Scientist: The target is a phage N-6-adenine-methyltransferase from Lactobacillales: MSLSYKAIMTSDNQDWETPQELFDNLNNEFDFELDAFASDKNAKCKHFFTERDDAFQQDWTKYKSIFINPPYTSKVQDEVLKKINDTISSNWMGVIVLLIPARTDTKRWHDYIFNKADDIRFIKGRLRFEVDGIPRGSSTFPSAVIVYDLRNKEEVAE

The starting design is an 80-residue minibinder: SSEEYSEEEIEELYNEAVEIAAEAWVDMIFEGKKMKPNYKKNTLNVDGLIVKFDEEGFYLILELLEEKKAKKEAEEAAKQ

Predicted complex (target, then binder):
């Protein structure tokens, strides 16, 4: 048992993960090089972009495996999905893993996820907000993990 | 104000998200996309898109897809 029974297992139907726990599980699978929306205090990868770096001005094709957990405002979600689309539409041969609210009723989901992604992994439990690595009781809207996997498309000569 | 969802609200939001996705996938099937379930992995392959659910969600999505396909077929038949 990792944490106290009451802190984690107070609900029979709840499947709780923190952003760090979710990242660790995904990183075991994808071995991320880049944390695209980080800070110096919370960066999860050796390579990361802070707000000052401005991920939208960076060349994401330099990295083979990219983790994206952006701010969840409507504008940022749209900008992230457009940047992902630009990256996957190039000759880039990596993997992007995006954590995003499961707002499947939006145009952005239709245009950039249902028609573009390789995997959708709906998360039934809720992700808890963390302060300095400590889980808090605040809940988030249900999330999904979205995978864009270009590692297997046909190789272009080096 | 802080936004907090109860356990019941999260389940309802999850089920609604899954139902809306089913509507989109039924439309894609009528546009010629293929769909194939994998009962061992609880995944749905929608023309190359792999969607993973928990076991309960998987059977919910299959039921919803069948229901929505039947409804859409009836609507198309009525348009003689």
């Amino acid at each position: 048992m990792s944490l106290s029974y009451k802190a984690i297992m107070t609900s029979d139907n709840q499947d709780w993960e923190t952003p760090q726990e979710l990242f660790d599980n995904l990183n075991n699978e994808f071995d991320f090089e880049l944390d695209a929306f980080a800070s110096d205090k919370n960066a999860k990868c050796k390579h990361f972009f802070t707000e000052r770096d401005d991920a939208f001005q960076q060349d994401w094709t330099k990295y083979k495996s990219i983790f994206i957990n952006p701010p969840y405002t409507s504008k940022v979600q749209d900008e992230v999905l457009k940047k992902i689309n630009d990256t996957i539409s190039s000759n880039w041969m990596g993997v992007i893993v995006l954590l995003i609210p499961a707002r499947t009723d939006t145009k952005r989901w239709h245009d950039y996820i249902f028609n573009k992604a390789d995997d959708i992994r709906f998360i039934k439990g809720r992700l808890r907000f963390e302060v300095d690595g400590i889980p808090r009781g605040s809940s988030t809207f249900p999330s999904a993990v979205i995978v864009y996997d270009l590692r297997n498309k046909e190789e272009v000569a080096e | 104000s802080s936004e907090e969802y109860s356990e019941e609200e999260i389940e309802e939001l999850y089920n609604e998200a899954v139902e809306i996705a089913a509507e989109a996938w039924v439309d894609m099937i009528f546009e010629g996309k293929k769909m194939k379930p994998n009962y061992k992995k609880n995944t749905l392959n929608v023309d190359g898109l792999i969607v993973k659910f928990d076991e309960e969600g998987f059977y919910l999505i299959l039921e919803l897809l069948e229901e929505k396909k039947a409804k859409k077929e009836a609507e198309e038949a009525a348009k003689q």

Where do they meet?

Colleague: The complexes are modeled, so every binding outcome is a prediction rather than a measurement. The binder's third strand pairs with the target's Asp118 to Phe122 strand through the backbones of Ile50 and Lys52. Its first helix lies across target Thr104, Phe114, Phe122 and the loops carrying Lys124, Arg126, Phe141 and Pro142. Binder Glu7 and Glu56 form salt bridges with target Arg126 and Lys124, respectively.

Scientist: Call the best design so far the template. What does Ile10Phe do to it?

Colleague: Predicted binding is about the same, so the template stays. On the first helix, isoleucine touches target Arg126, while phenylalanine also reaches Gly125, Phe141 and Pro142. Binder Glu11 loses contact with target Lys124, which may offset that gain.

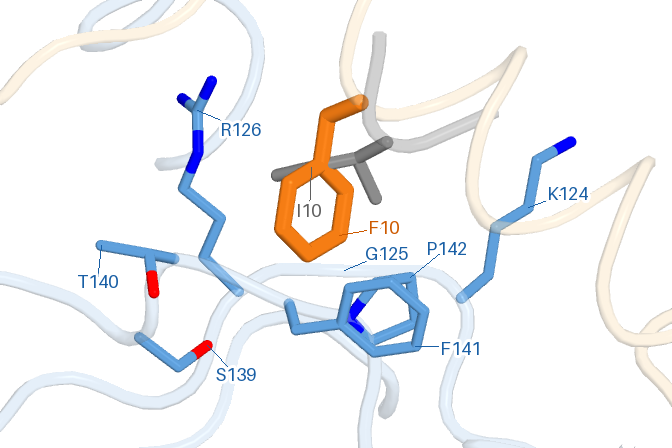
Ile10Phe near target Gly125, Arg126, Phe141 and Pro142, with the old side chain gray, the new one orange and target residues blue. Dashes in these pictures mark polar contacts in a single prediction; the text follows the consensus of the predictions, so the two can differ.

Scientist: And Leu13Trp/Glu56Trp?

Colleague: That is predicted to diminish binding. Binder Leu13 rests against target Phe141 and Pro142, where tryptophan may be too bulky, and replacing Glu56 on the second helix removes a charge partner for target Lys124. The variant cannot be placed reliably, so its contacts are unknown.

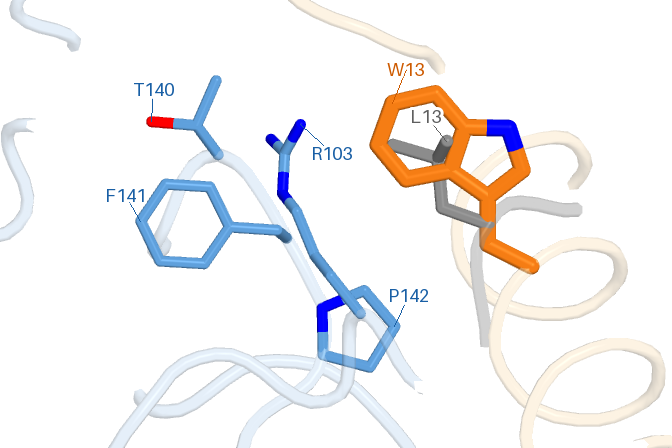
Leu13Trp beside target Phe141 and Pro142.

Scientist: What about Glu4Leu/Glu7Trp?

Colleague: It comes out behind in the prediction, with no dependable placement. Glu4, in the binder's opening loop, only grazes the target, but Glu7 pairs with target Arg126. Losing acidic groups near that arginine may be the cost.

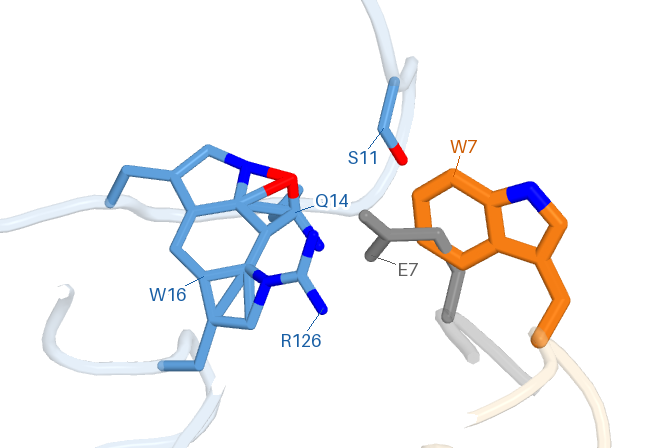
Glu7Trp laid onto the template's pose, near target Gln14, Trp16 and Arg126.

Scientist: How does Val51Leu/Lys52Val fare?

Colleague: It is predicted to bind more weakly. On the binder's pairing strand, Val51 nestles against target Ile120 and Phe122, while the Lys52 backbone hydrogen-bonds to both. The new side chains might disturb that fit, but the modeled arrangement is too uncertain to tell.

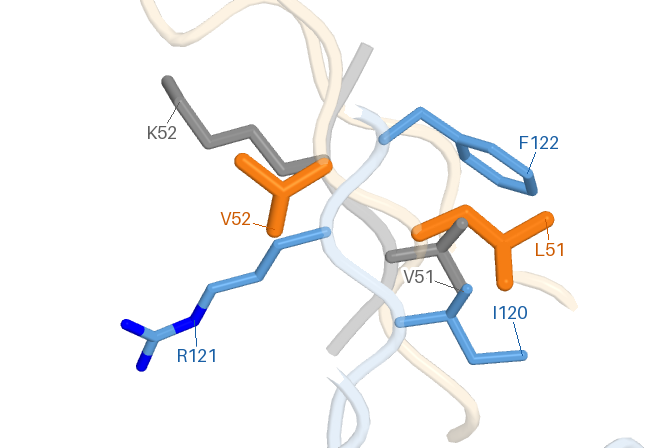
Val51Leu/Lys52Val alongside target Ile120, Arg121 and Phe122.

Scientist: And Ile20Gly/Lys52His?

Colleague: This is predicted to boost binding greatly, and it becomes the template. His52 keeps the strand pairing, adds a hydrogen bond to target Asp119 and lies against Arg121. On the first helix, Gly20 gives up most of isoleucine's contact with target Thr104 and Asp105, and binder Glu11 gains a salt bridge to target Lys124. A largely neutral histidine plausibly suits a neighboring arginine better than lysine does, though the two substitutions' effects cannot be separated.

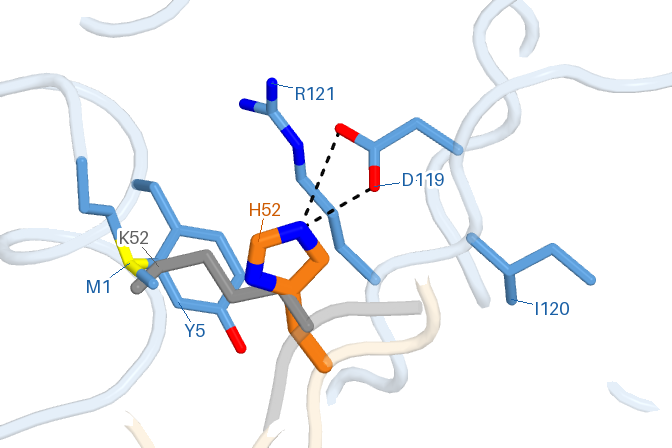
Lys52His near target Asp119, Ile120 and Arg121.

Scientist: What does Ile10Phe/Val18Leu do?

Colleague: It comes out ahead in the prediction, and both substitutions carry forward. The binder shifts, and where Ile10 touches target Pro142 in the template, Phe10 also covers Gly125, Arh126, Thr140 and Phe141. Farther along the helix, Leu18 reaches target Phe122, whereas valine has no lasting contact. Since Ile10Phe alone is neutral in the starting design, the benefit may depend on Leu18 or on the combined changes.

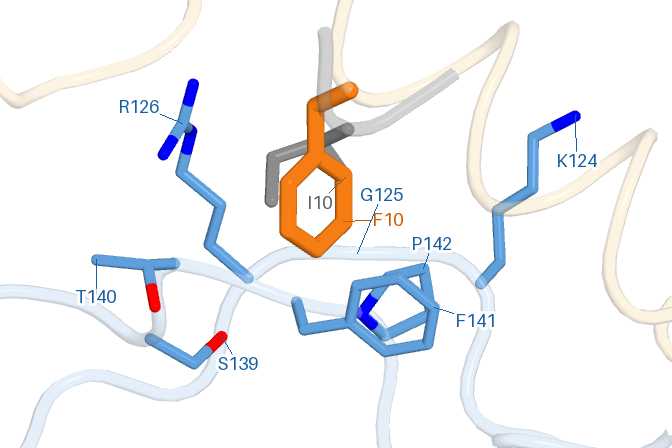
Ile10Phe among target Gly125, Arg126, Thr140, Phe141 and Pro142.

Scientist: What about Tyr14Glu/Ala21Ser?

Colleague: It is predicted to bind much more weakly, and no trustworthy pose emerges. Binder Tyr14 lies against target Ile123, Lys124 and Pro142, and binder Ala21 against target Thr104 and Phe114. Adding charge and polarity to this helix face probably spoils its nonpolar packing.

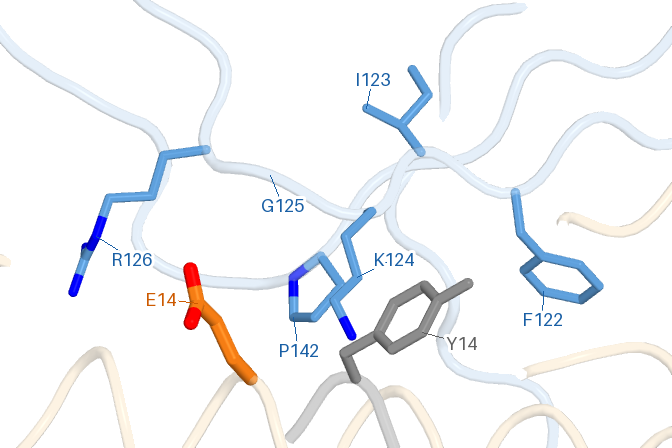
Tyr14Glu laid onto the template's pose, near target Ile123, Lys124 and Pro142.

Scientist: And Ala21Tyr/Gly48Ser?

Colleague: That falls far behind in the prediction. Tyr21 retains contact with target Phe114 and reaches Phe122, but the binder moves, its Trp25 leaves Phe114, and its His52 loses the hydrogen bond to target Asp119. Loop position 48 only brushes target Asp118 either way, so crowding at 21 seems the likelier cause.

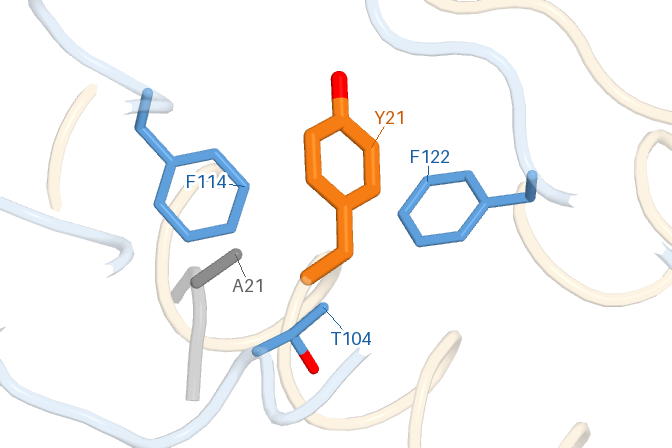
Ala21Tyr beside target Thr104, Phe114 and Phe122.

Scientist: How does Glu11Lys/Asp54Glu compare?

Colleague: It is predicted to diminish binding. The pose shifts, and Lys11 loses glutamate's salt bridge to target Lys124, while binder loop residue 54 keeps touching that lysine. Placing a positive charge near another may be responsible.

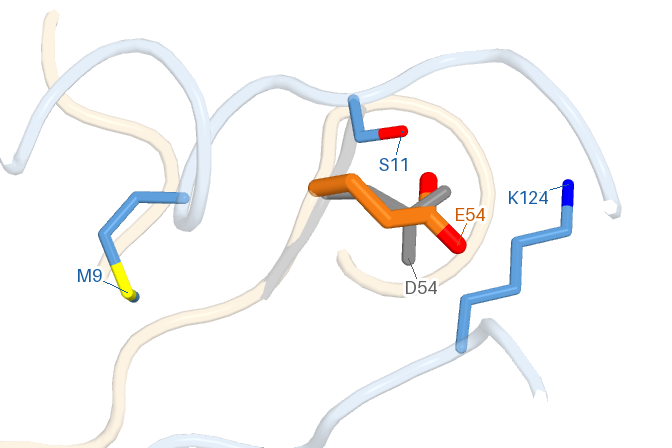
Asp54Glu near target Lys124, with the old binder laid onto the new pose.

Scientist: What happens with Trp25Leu?

Colleague: It is predicted to bind more tightly and becomes the template. Tryptophan on the first helix touches target Phe114, while leucine makes no persistent contact. The binder resettles, bringing Ala21 against target Phe122 and His52 against target Asp119, although Glu11 loses its salt bridge and Tyr14 leaves target Ile123. Removing bulk may let the helix seat better.

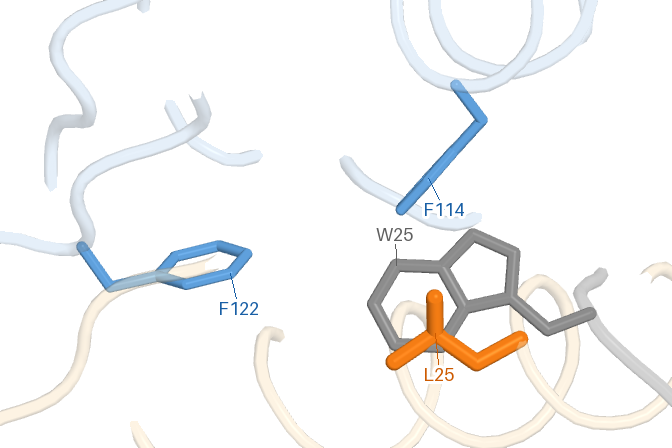
Trp25Leu near target Phe114 and Phe122.

Scientist: And Ala24Tyr/Phe53Asp?

Colleague: It comes out behind in the prediction. Helix position 24 still meets target Phe114, and strand position 53 still meets target Phe122, but aspartate is probably a poor partner for that ring. Binder Ala21 also loses its backbone hydrogen bond to target Thr104, and binder Leu49 pulls away from target Ala117 and Asp118.

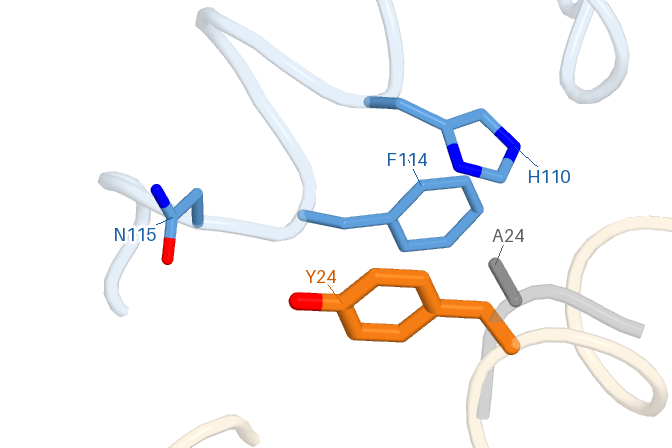
Ala24Tyr beside target His110, Phe114 and Asn115.

Scientist: What does Glu7Arg do?

Colleague: Predicted binding hardly changes, so it is not kept. In this template Glu7 only skims target Gln14 and Arg126, and arginine is similarly peripheral, which may explain why reversing the charge is tolerated.

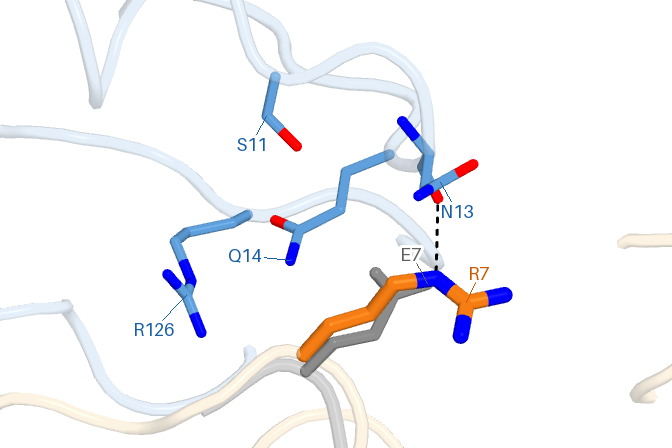
Glu7Arg near target Asn13, Gln14 and Arg126.

Scientist: How about Gly20Arg?

Colleague: It comes out level in the prediction, and glycine stays. Arginine gains contact with target Thr104 and Asp105. Perhaps in exchange, binder Ala17 leaves target Ala102 and binder Ala21 loses its hydrogen bond to Thr104.

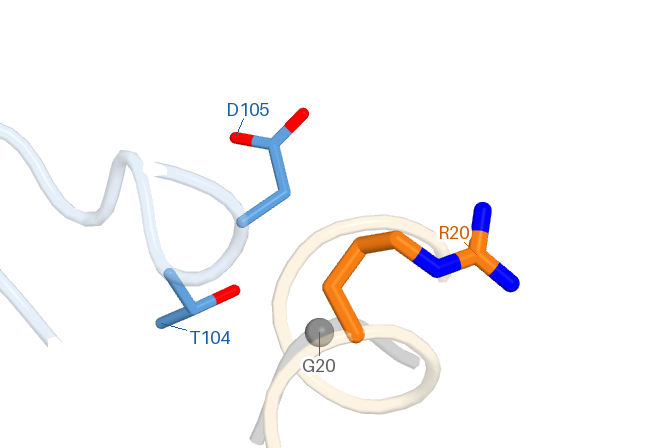
Gly20Arg beside target Thr104 and Asp105.

Scientist: And Glu7Gln?

Colleague: It is predicted to bind about as well, leaving the template unchanged. Like glutamate, glutamine scarcely reaches target Arg126, again suggesting that charge here now matters little.

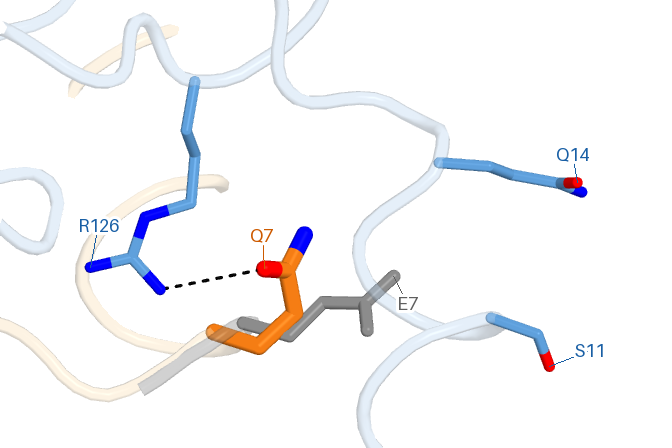
Glu7Gln near target Ser11, Gln14 and Arg126.

Scientist: What about Leu13Ile?

Colleague: The prediction is essentially a tie, so leucine remains. Both side chains rest on target Phe141 and Pro142, which appear to accept either nonpolar shape at this size.

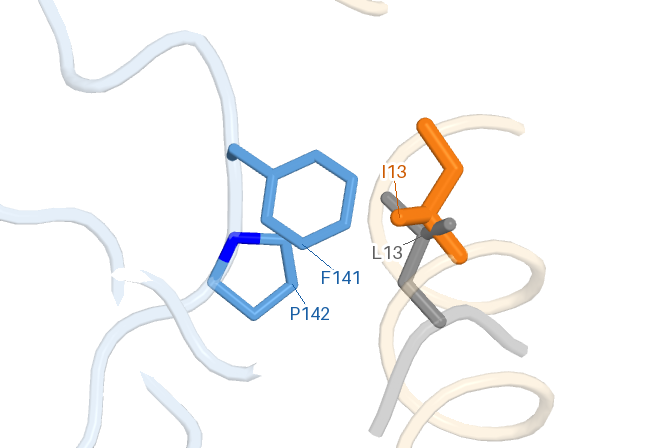
Leu13Ile against target Phe141 and Pro142.

Scientist: How does Gly20Asn/Asp54Glu fare?

Colleague: Predicted binding holds steady, and neither is adopted. Asn20 meets target Thr104 and Asp105, and Glu54 adds a hydrogen bond to the backbone of target Lys124. As with Arg20, however, binder Ala17 leaves target Ala102 and binder Ala21 loses its hydrogen bond, possibly canceling the gains.

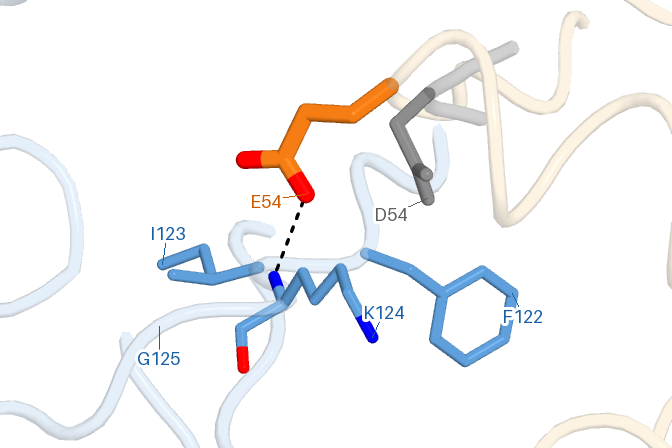
Asp54Glu beside target Phe122, Ile123, Lys124 and Gly125.

Scientist: And Glu4Met/Glu56Pro?

Colleague: It draws even in the prediction, so the template stands. Unlike glutamate, Met4 settles against target Phe129, Arg136 and Ser138, and binder Tyr5 gains backbone pairing with target Ser139. Pro56 forfeits the salt bridge to target Lys124, and binder Ser6 its hydrogen bond to target Arg126, so the effects may balance.

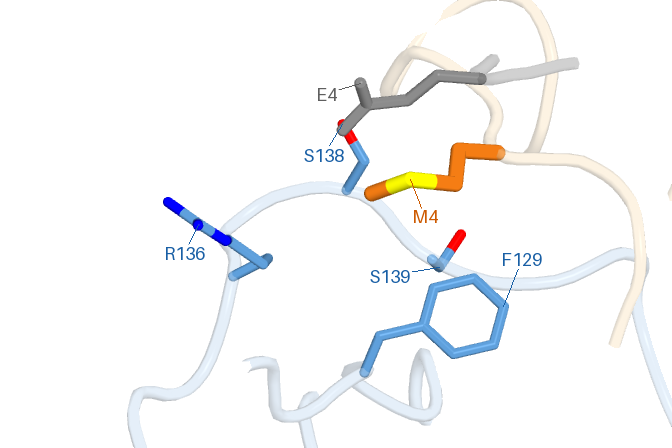
Glu4Met near target Phe129, Arg136 and Ser138, with the old binder laid onto the new pose.

Scientist: What does Phe10Tyr/Ile29Leu do?

Colleague: It leaves predicted binding much the same and is not carried forward. Tyr10 hydrogen-bonds to the backbones of target Lys124 and Gly125 but loses phenylalanine's contact with Thr140 and Phe141, apparently an even trade. Neither residue at helix position 29 consistently engages the target.

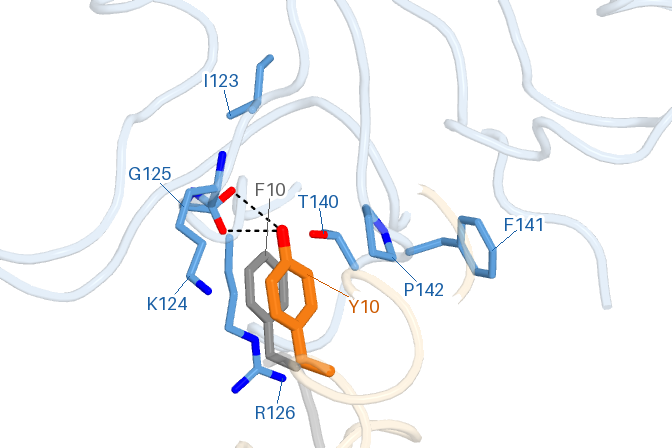
Phe10Tyr among target Lys124, Gly125, Arg126 and Pro142.

Scientist: Which design is best overall?

Colleague: The one carrying Ile10Phe/Val18Leu/Ile20Gly/Trp25Leu/Lys52His, which has a confidently modeled interface and is predicted to bind far more tightly than the start: SSEEYSEEEFEELYNEALEGAAEALVDMIFEGKKMKPNYKKNTLNVDGLIVHFDEEGFYLILELLEEKKAKKEAEEAAKQ

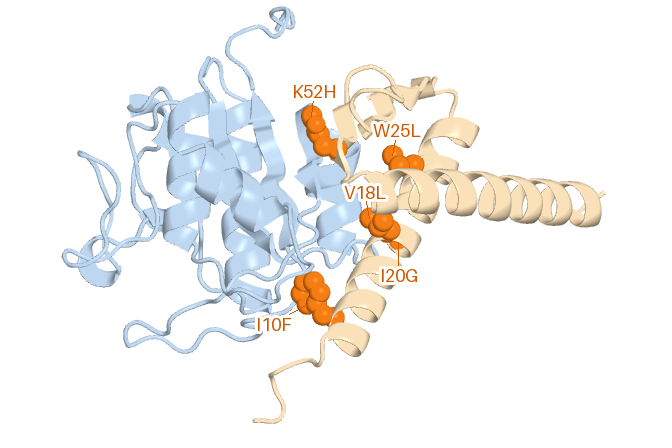
The whole final complex, with the target pale blue, the binder pale orange and side chains that differ from the start as orange spheres.

Scientist: So what does this target want from a binder?

Colleague: The predictions favor a strand paired with target Asp118 to Phe122, with nonpolar side chains at binder positions 49, 51 and 53, and histidine at 52 beside target Asp119 and Arg121. On the binder's helix, they favor aromatic rings at 10 and 14 and a medium nonpolar residue at 13, covering the target's Lys124 and Pro142 loops. Farther along, they favor leucine at 18 against target Phe122, a small alanine at 21, and leucine over tryptophan at 25. Several of these preferences rest on paired substitutions.

Binder positions 7 and 20 tolerate several polar residues without predicted gain. The changes to avoid, each seen only alongside another, include extra bulk at 13 or 21, acids at 14 or 53, and a positive charge at 11 near target Lys124. Added contacts often bring no predicted benefit when they displace existing ones.